# Reading a Minibinder's Interface with Rof

A phenylalanine sits among valines and charged side chains on the strands of the target, the transcriptional antiterminator Rof from Campylobacterales. A 65-residue minibinder lays its first helix across this patch.

Target sequence: MNNYVQVSCDLYDMFEEAASNSVNCEITFLKEKEEVTVTSKIVDIRNVSNSEFMETADGTVIRLDKIVEFNGRATADINYYQHA

Starting binder: NPVLPGESAEAREERLETAVAMMVMRYLREGPEAGLEVLEEMRQQFTDEEITAALQEAYENYMNQ

The two are predicted to dock like this:
Amino acid sequence: MNNYVQVSCDLYDMFEEAASNSVNCEITFLKEKEEVTVTSKIVDIRNVSNSEFMETADGTVIRLDKIVEFNGRATADINYYQHA
Amino acid sequence: NPVLPGESAEAREERLETAVAMMVMRYLREGPEAGLEVLEEMRQQFTDEEITAALQEAYENYMNQ
């Protein structure tokens, strides 16, 4: 039921580019059915337990498929053709 | 071990997965002491059986890269 859905390569690349450039990102994600927004830099992205996570500088850890908006863009629009 | 009010089994599993990821990521970035701090916090929220199973899966994923 709570299976990780791998994000599209395009979306993953957006996260990695932002991390590499130390961009202060506005990230909205689902936490226990609630939308939460943090504004922070991405300090790490990695695979753990067959899922991919990021950590932000404020210490927040987010599974990538929980992110619904990234820097003002809806992630569903980027993942659209990867979820078929 | 405490269950958050209104938390479904699925939400609890997701919370555990996130905690394991945090522990692994802190361990790799900041060393064993940082990882152990996260583990101690997890033991206040999850059973040893839950934590062990989740850690075993994370270790298997790391070894299969």

The target's Phe53, Val48 and Val61 form the nonpolar center, bordered by Asp44, Arg46, Glu55 and Arg63. Every structure here is computed, and every verdict on binding is a prediction from a modeled interface, not a measurement. Each mutant is made from the best binder so far, called the template, and compared with it. Edits always refer to binder residues.

## The nonpolar center and its borders

Do arginine 26 to aspartate and asparagine 61 to alanine bring a gain of affinity? No, predicted affinity falls. The binder's Arg26 forms a salt bridge with target Glu55 and a hydrogen bond to the backbone of target Gly59. Aspartate loses both and puts like charges together, the likely cause. Binder residue 61 touches target Ser49 either way.

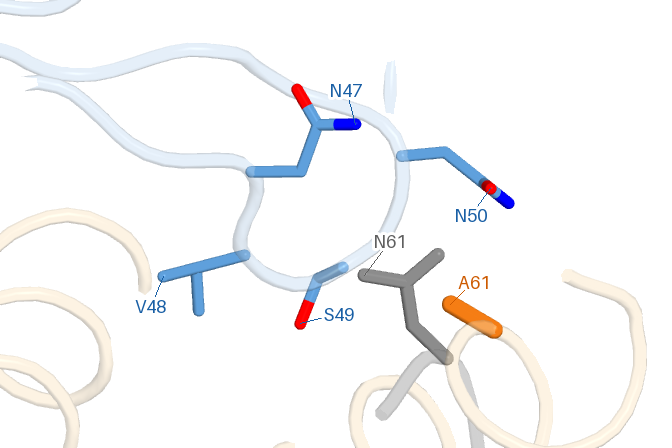
Asparagine 61 to alanine near target Ser49 and Asn50, with the old side chain gray, the new one orange and target residues blue. Throughout, dashed lines are the polar contacts of just the one model drawn; the text counts only contacts that most of the models share.

Is threonine 18 to isoleucine, with asparagine 61 to alanine, a gain or a loss for binding? A predicted gain, and this mutant becomes the template. Threonine meets only target Val61, while isoleucine also reaches target Phe53. The binder's Ala61 stays against target Ser49. Better coverage of the nonpolar center is a plausible reason, though neither edit is tested alone.

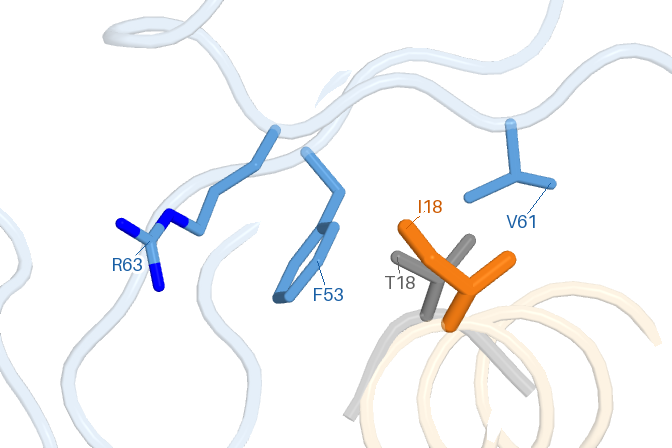
Threonine 18 to isoleucine beside target Phe53, Val61 and Arg63.

Briefly, what do leucine 4 to isoleucine and leucine 28 to methionine do to binding? They improve it in the model, and both are carried forward. Binder residue 4 has no steady target contact, and residue 28 rests on target Arg46 before and after. The binder's Arg29 regains a contact with target Asp44, but these small changes do not clearly explain the gain.

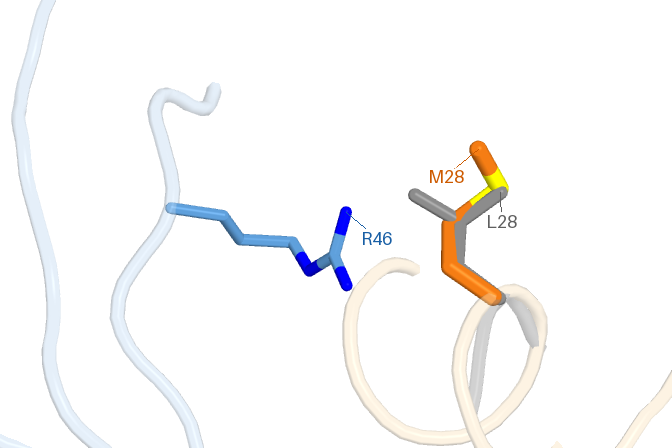
Leucine 28 to methionine beside target Arg46.

True or false: relative to the template, glutamate 14 to asparagine with arginine 29 to aspartate would favor binding? False; predicted binding is far worse. In the template, Glu14 hydrogen-bonds to the backbone of target Glu32, while Arg29 lies against target Asp44 and pairs with target Glu55. The mutant cannot be placed reliably, so repulsion from those last two acids is only a suspicion.

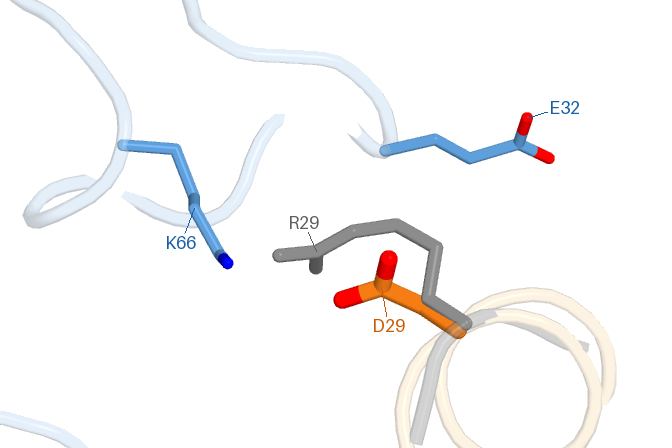
Arginine 29 to aspartate, with the old binder laid onto the new pose and target Glu32 and Lys66 drawn.

Do isoleucine 18 to threonine and methionine 22 to alanine raise affinity? No, they reduce computed affinity. Both positions still touch target Val61, but residue 18 no longer reaches target Phe53. Each edit removes nonpolar surface, so both may contribute.

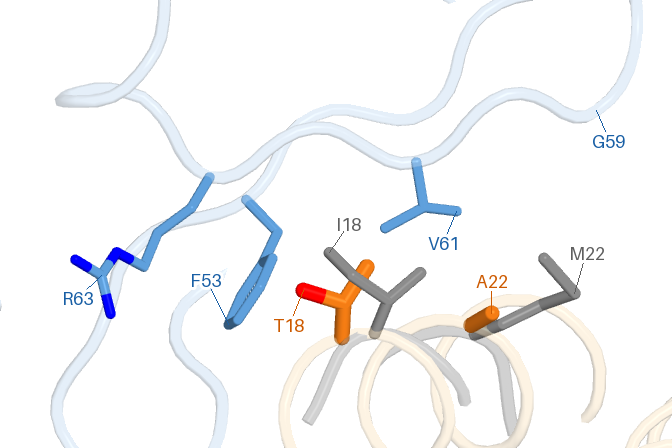
Isoleucine 18 to threonine and methionine 22 to alanine near target Phe53 and Val61.

## The charged rim and the third helix

Would you call methionine 28 to glycine, with glutamine 65 to histidine, a gain or a loss? A loss, by prediction. Glycine only grazes target Arg46, and histidine drops the glutamine's hydrogen bond to target Asn47. Glycine may also loosen the binder's helix, and these effects cannot be separated here.

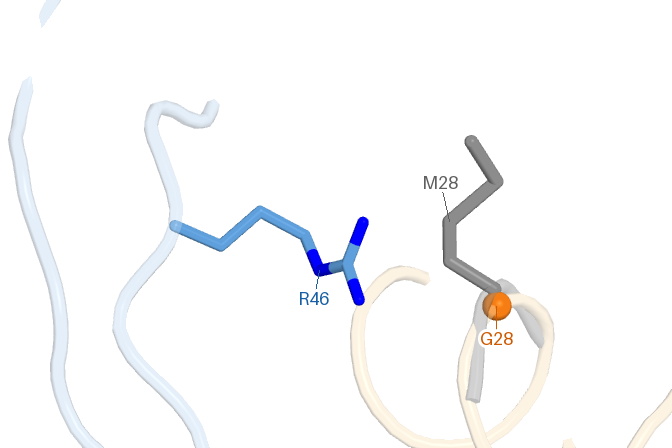
Methionine 28 to glycine beside target Arg46.

In short, how do arginine 29 to aspartate and glutamine 65 to asparagine affect binding? They impair it severely in the model. The binder's Asp29 finds a salt bridge with target Arg46, but gives up the one with target Glu55 and sits close to both that acid and target Asp44. Repulsion probably outweighs the new pairing, although binder residue 65 also loses its bond to target Asn47.

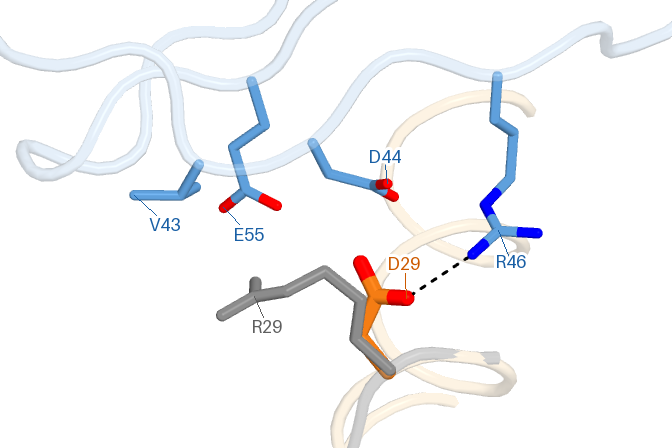
Arginine 29 to aspartate among target Val43, Asp44, Arg46 and Glu55.

True or false: glutamate 30 to leucine with alanine 54 to glycine would favor binding? True, as predicted, and both edits join the template. The binder's Leu30 makes no steady target contact, and its Gly54 only brushes target Ser49. Elsewhere, binder Glu57 settles against that serine, and binder Arg26 recovers its bond to target Gly59. A subtle repositioning is possible, but the edited residues' own contacts do not explain the result.

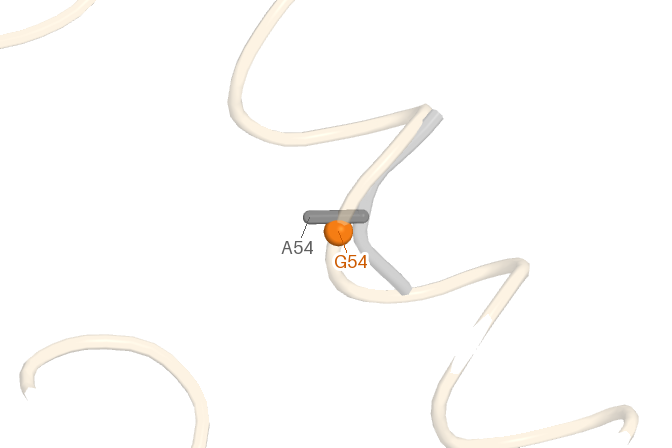
Alanine 54 to glycine, with no target residue close enough to be drawn.

## The first helix and the flanking loops

Are glutamate 14 to serine and alanine 21 to serine a gain-of-affinity pair? No, expected affinity drops sharply. The template's Glu14 contacts target Glu32, and its Ala21 nestles against target Val48 and Phe53. No trustworthy arrangement emerges for the mutant. A hydroxyl may be costly in the alanine's nonpolar niche, but either edit could be responsible.

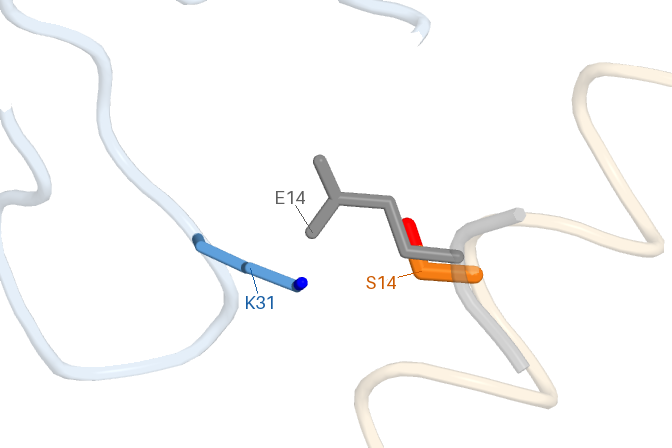
Glutamate 14 to serine, with the old binder laid onto the new pose and target Lys31 drawn.

In your view, is arginine 26 to leucine with glutamate 57 to tyrosine a gain or a loss? Seemingly neither; the prediction is a wash, and the template stays. Leucine gives up the arginine's bonds to target Glu55 and Gly59, while tyrosine keeps contact with target Ser49 and adds a hydrogen bond to target Asn50. Either the changes offset each other or the arginine is dispensable.

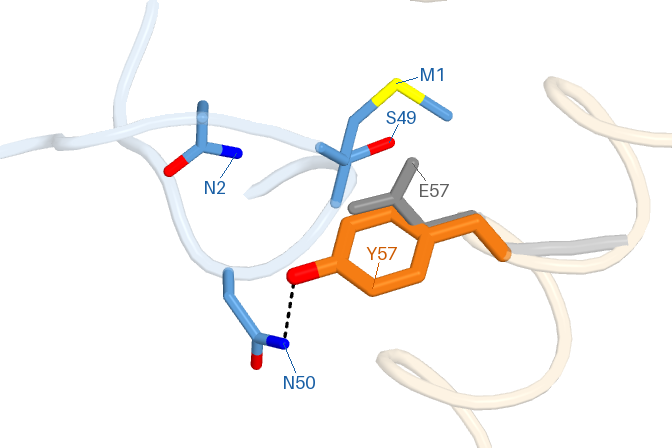
Glutamate 57 to tyrosine near target Ser49 and Asn50.

Briefly, what do arginine 15 to asparagine and isoleucine 18 to leucine mean for binding? No appreciable predicted effect, so neither is kept. Asparagine trades packing against target Glu32 for hydrogen bonds to it and to target Lys31. Leucine spans target Phe53 and Val61 as isoleucine does, suggesting that either shape suits this spot.

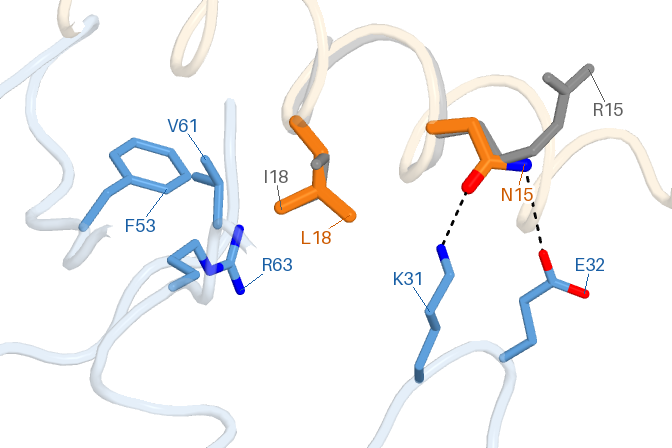
Arginine 15 to asparagine and isoleucine 18 to leucine, with target Lys31, Glu32, Phe53 and Val61.

True or false: alanine 21 to leucine with glutamate 57 to lysine would favor binding? False; the model strongly disfavors the pair. The complex is too uncertain to read contacts from. Leucine may be too bulky where alanine fits against target Val48 and Phe53, though the charge reversal beside target Ser49 could also matter.

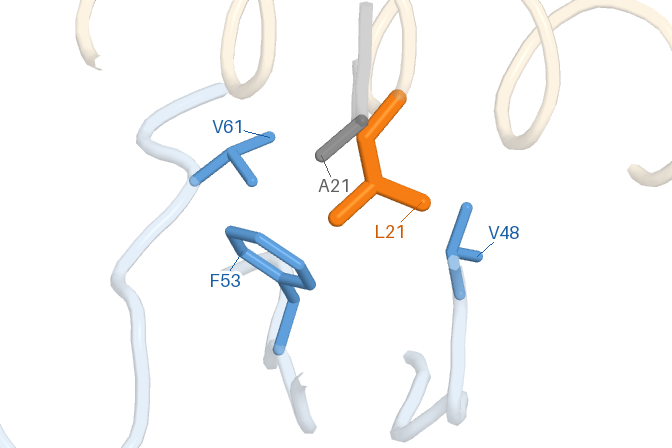
Alanine 21 to leucine near target Val48, Phe53 and Val61.

Do methionine 22 to leucine and methionine 23 to phenylalanine increase affinity? No, predicted affinity is essentially unchanged, and the template stands. Leucine takes over the contact with target Val61, while binder residue 23 has no lasting target contact in either form. One nonpolar side chain apparently substitutes for another.

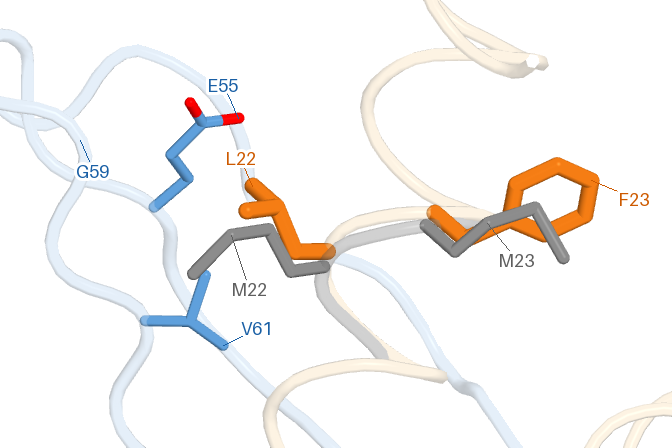
Methionine 22 to leucine and methionine 23 to phenylalanine, with target Glu55, Gly59 and Val61.

## Around the target's arginines

Is glutamate 17 to phenylalanine with alanine 58 to lysine a gain or a loss? A large predicted loss. The binder's Phe17 keeps contact with target Phe53 but lacks the glutamate's salt bridge to target Arg63. Its Lys58 presses on target Ser49, while its Glu57 and Ala61 lose that serine, so the longer side chain may displace the third helix.

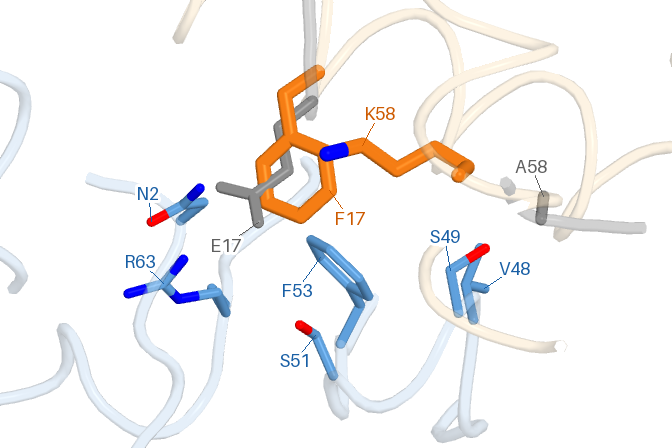
Glutamate 17 to phenylalanine and alanine 58 to lysine near target Ser49, Phe53 and Arg63.

In brief, how does binding respond to glutamate 14 to leucine and glutamate 17 to leucine? It holds about level in the model, and neither edit is adopted. The hydrogen bond to target Glu32 and the salt bridge to target Arg63 both vanish. Binder Leu17 touches target Phe53, though binder Ile18 no longer does. Neither glutamate seems essential, so losing their bonds probably does not by itself explain the earlier setbacks.

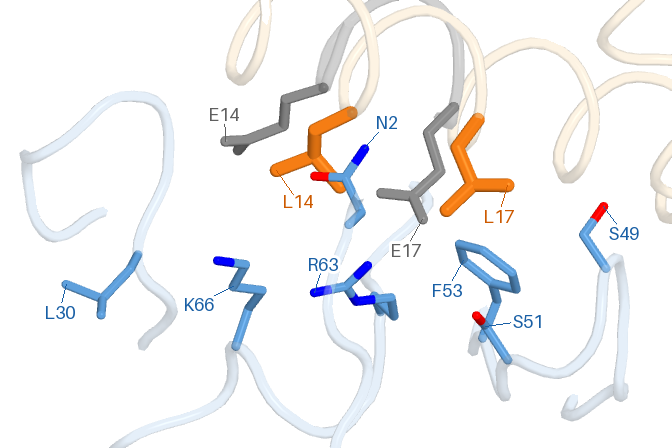
Glutamates 14 and 17 to leucine near target Asn2, Phe53, Arg63 and Lys66.

True or false: methionine 28 to phenylalanine with glutamine 44 to lysine would favor binding? False; predicted binding is about the same, and the template remains. The ring scarcely meets target Arg46, and binder residue 44 has no steady target contact. Close packing on that arginine thus seems optional, and the earlier Gly28 mutant may suffer more from helix flexibility or its partner edit.

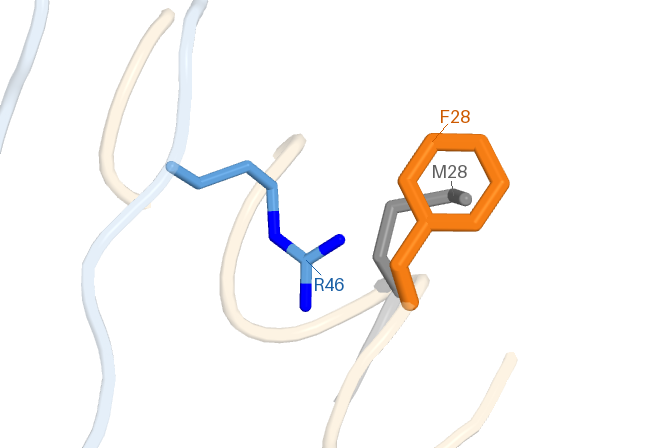
Methionine 28 to phenylalanine beside target Arg46.

## From the center to the serine loop

Do isoleucine 18 to glutamate and methionine 22 to isoleucine bring a gain of affinity? No, computed affinity falls steeply. Glutamate makes only glancing contact with target Phe53 and Val61, while the binder's Ile22 still rests on that valine. Placing a charge over the nonpolar center is the likelier problem.

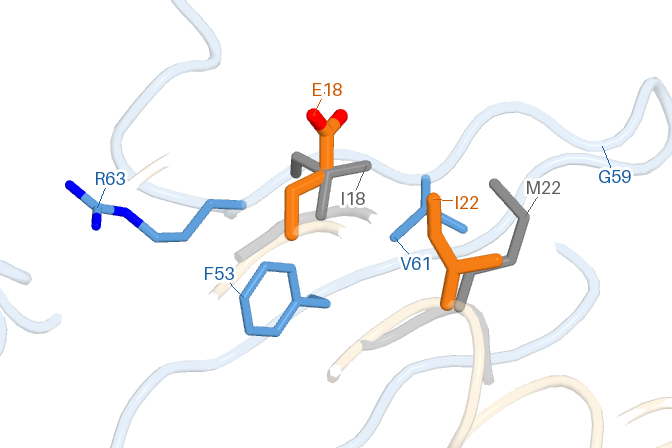
Isoleucine 18 to glutamate and methionine 22 to isoleucine near target Phe53 and Val61.

Would you judge isoleucine 4 to serine with alanine 61 to valine a gain or a loss? A loss, according to the model. Valine adds target Asn50 to the existing contact with target Ser49, and binder residue 4 still has no steady partner on the target. The contacts do not explain the decline.

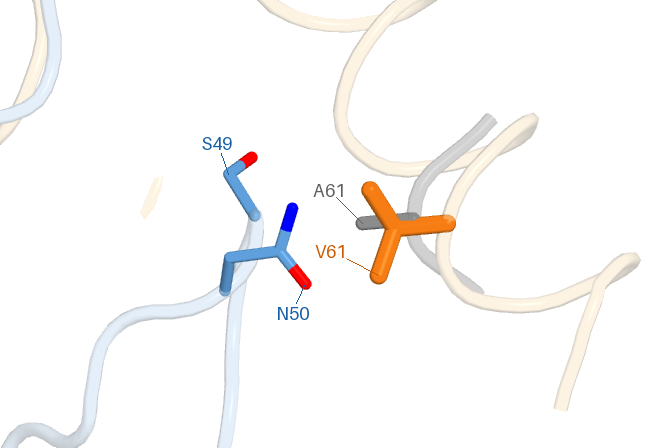
Alanine 61 to valine beside target Ser49 and Asn50.

## The whole interface

The best design is the last template, which carries Ile4, Ile18, Met28, Leu30, Gly54 and Ala61. It is predicted to bind far better than the start, and its interface is modeled with confidence.

Final binder: NPVIPGESAEAREERLEIAVAMMVMRYMRLGPEAGLEVLEEMRQQFTDEEITAGLQEAYEAYMNQ

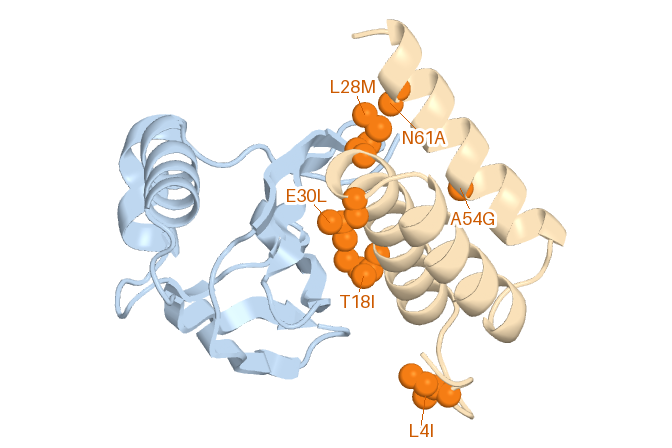
The final complex, with the target pale blue, the binder pale orange and side chains that differ from the start as orange spheres.

What does Rof want from a binder? Because the edits come in pairs, each preference is an inference. The predictions favor a nonpolar helix face over target Val48, Phe53 and Val61, with isoleucine or leucine at binder position 18, a small alanine at 21, and methionine or leucine at 22. The binder's Val24 and Met25 extend this face but are never varied.

At the rim, the predictions favor binder Arg29 facing target Asp44 and Glu55, with methionine or phenylalanine at binder position 28. Near target Ser49 they favor alanines at binder positions 58 and 61, with binder Gln65 reaching target Asn47. Binder positions 14, 17 and 26 can accept leucine in the pairings tried.

The predictions disfavor binders with an acid at 18, 26 or 29, serine or leucine at 21, glycine at 28, or a long lysine at 58.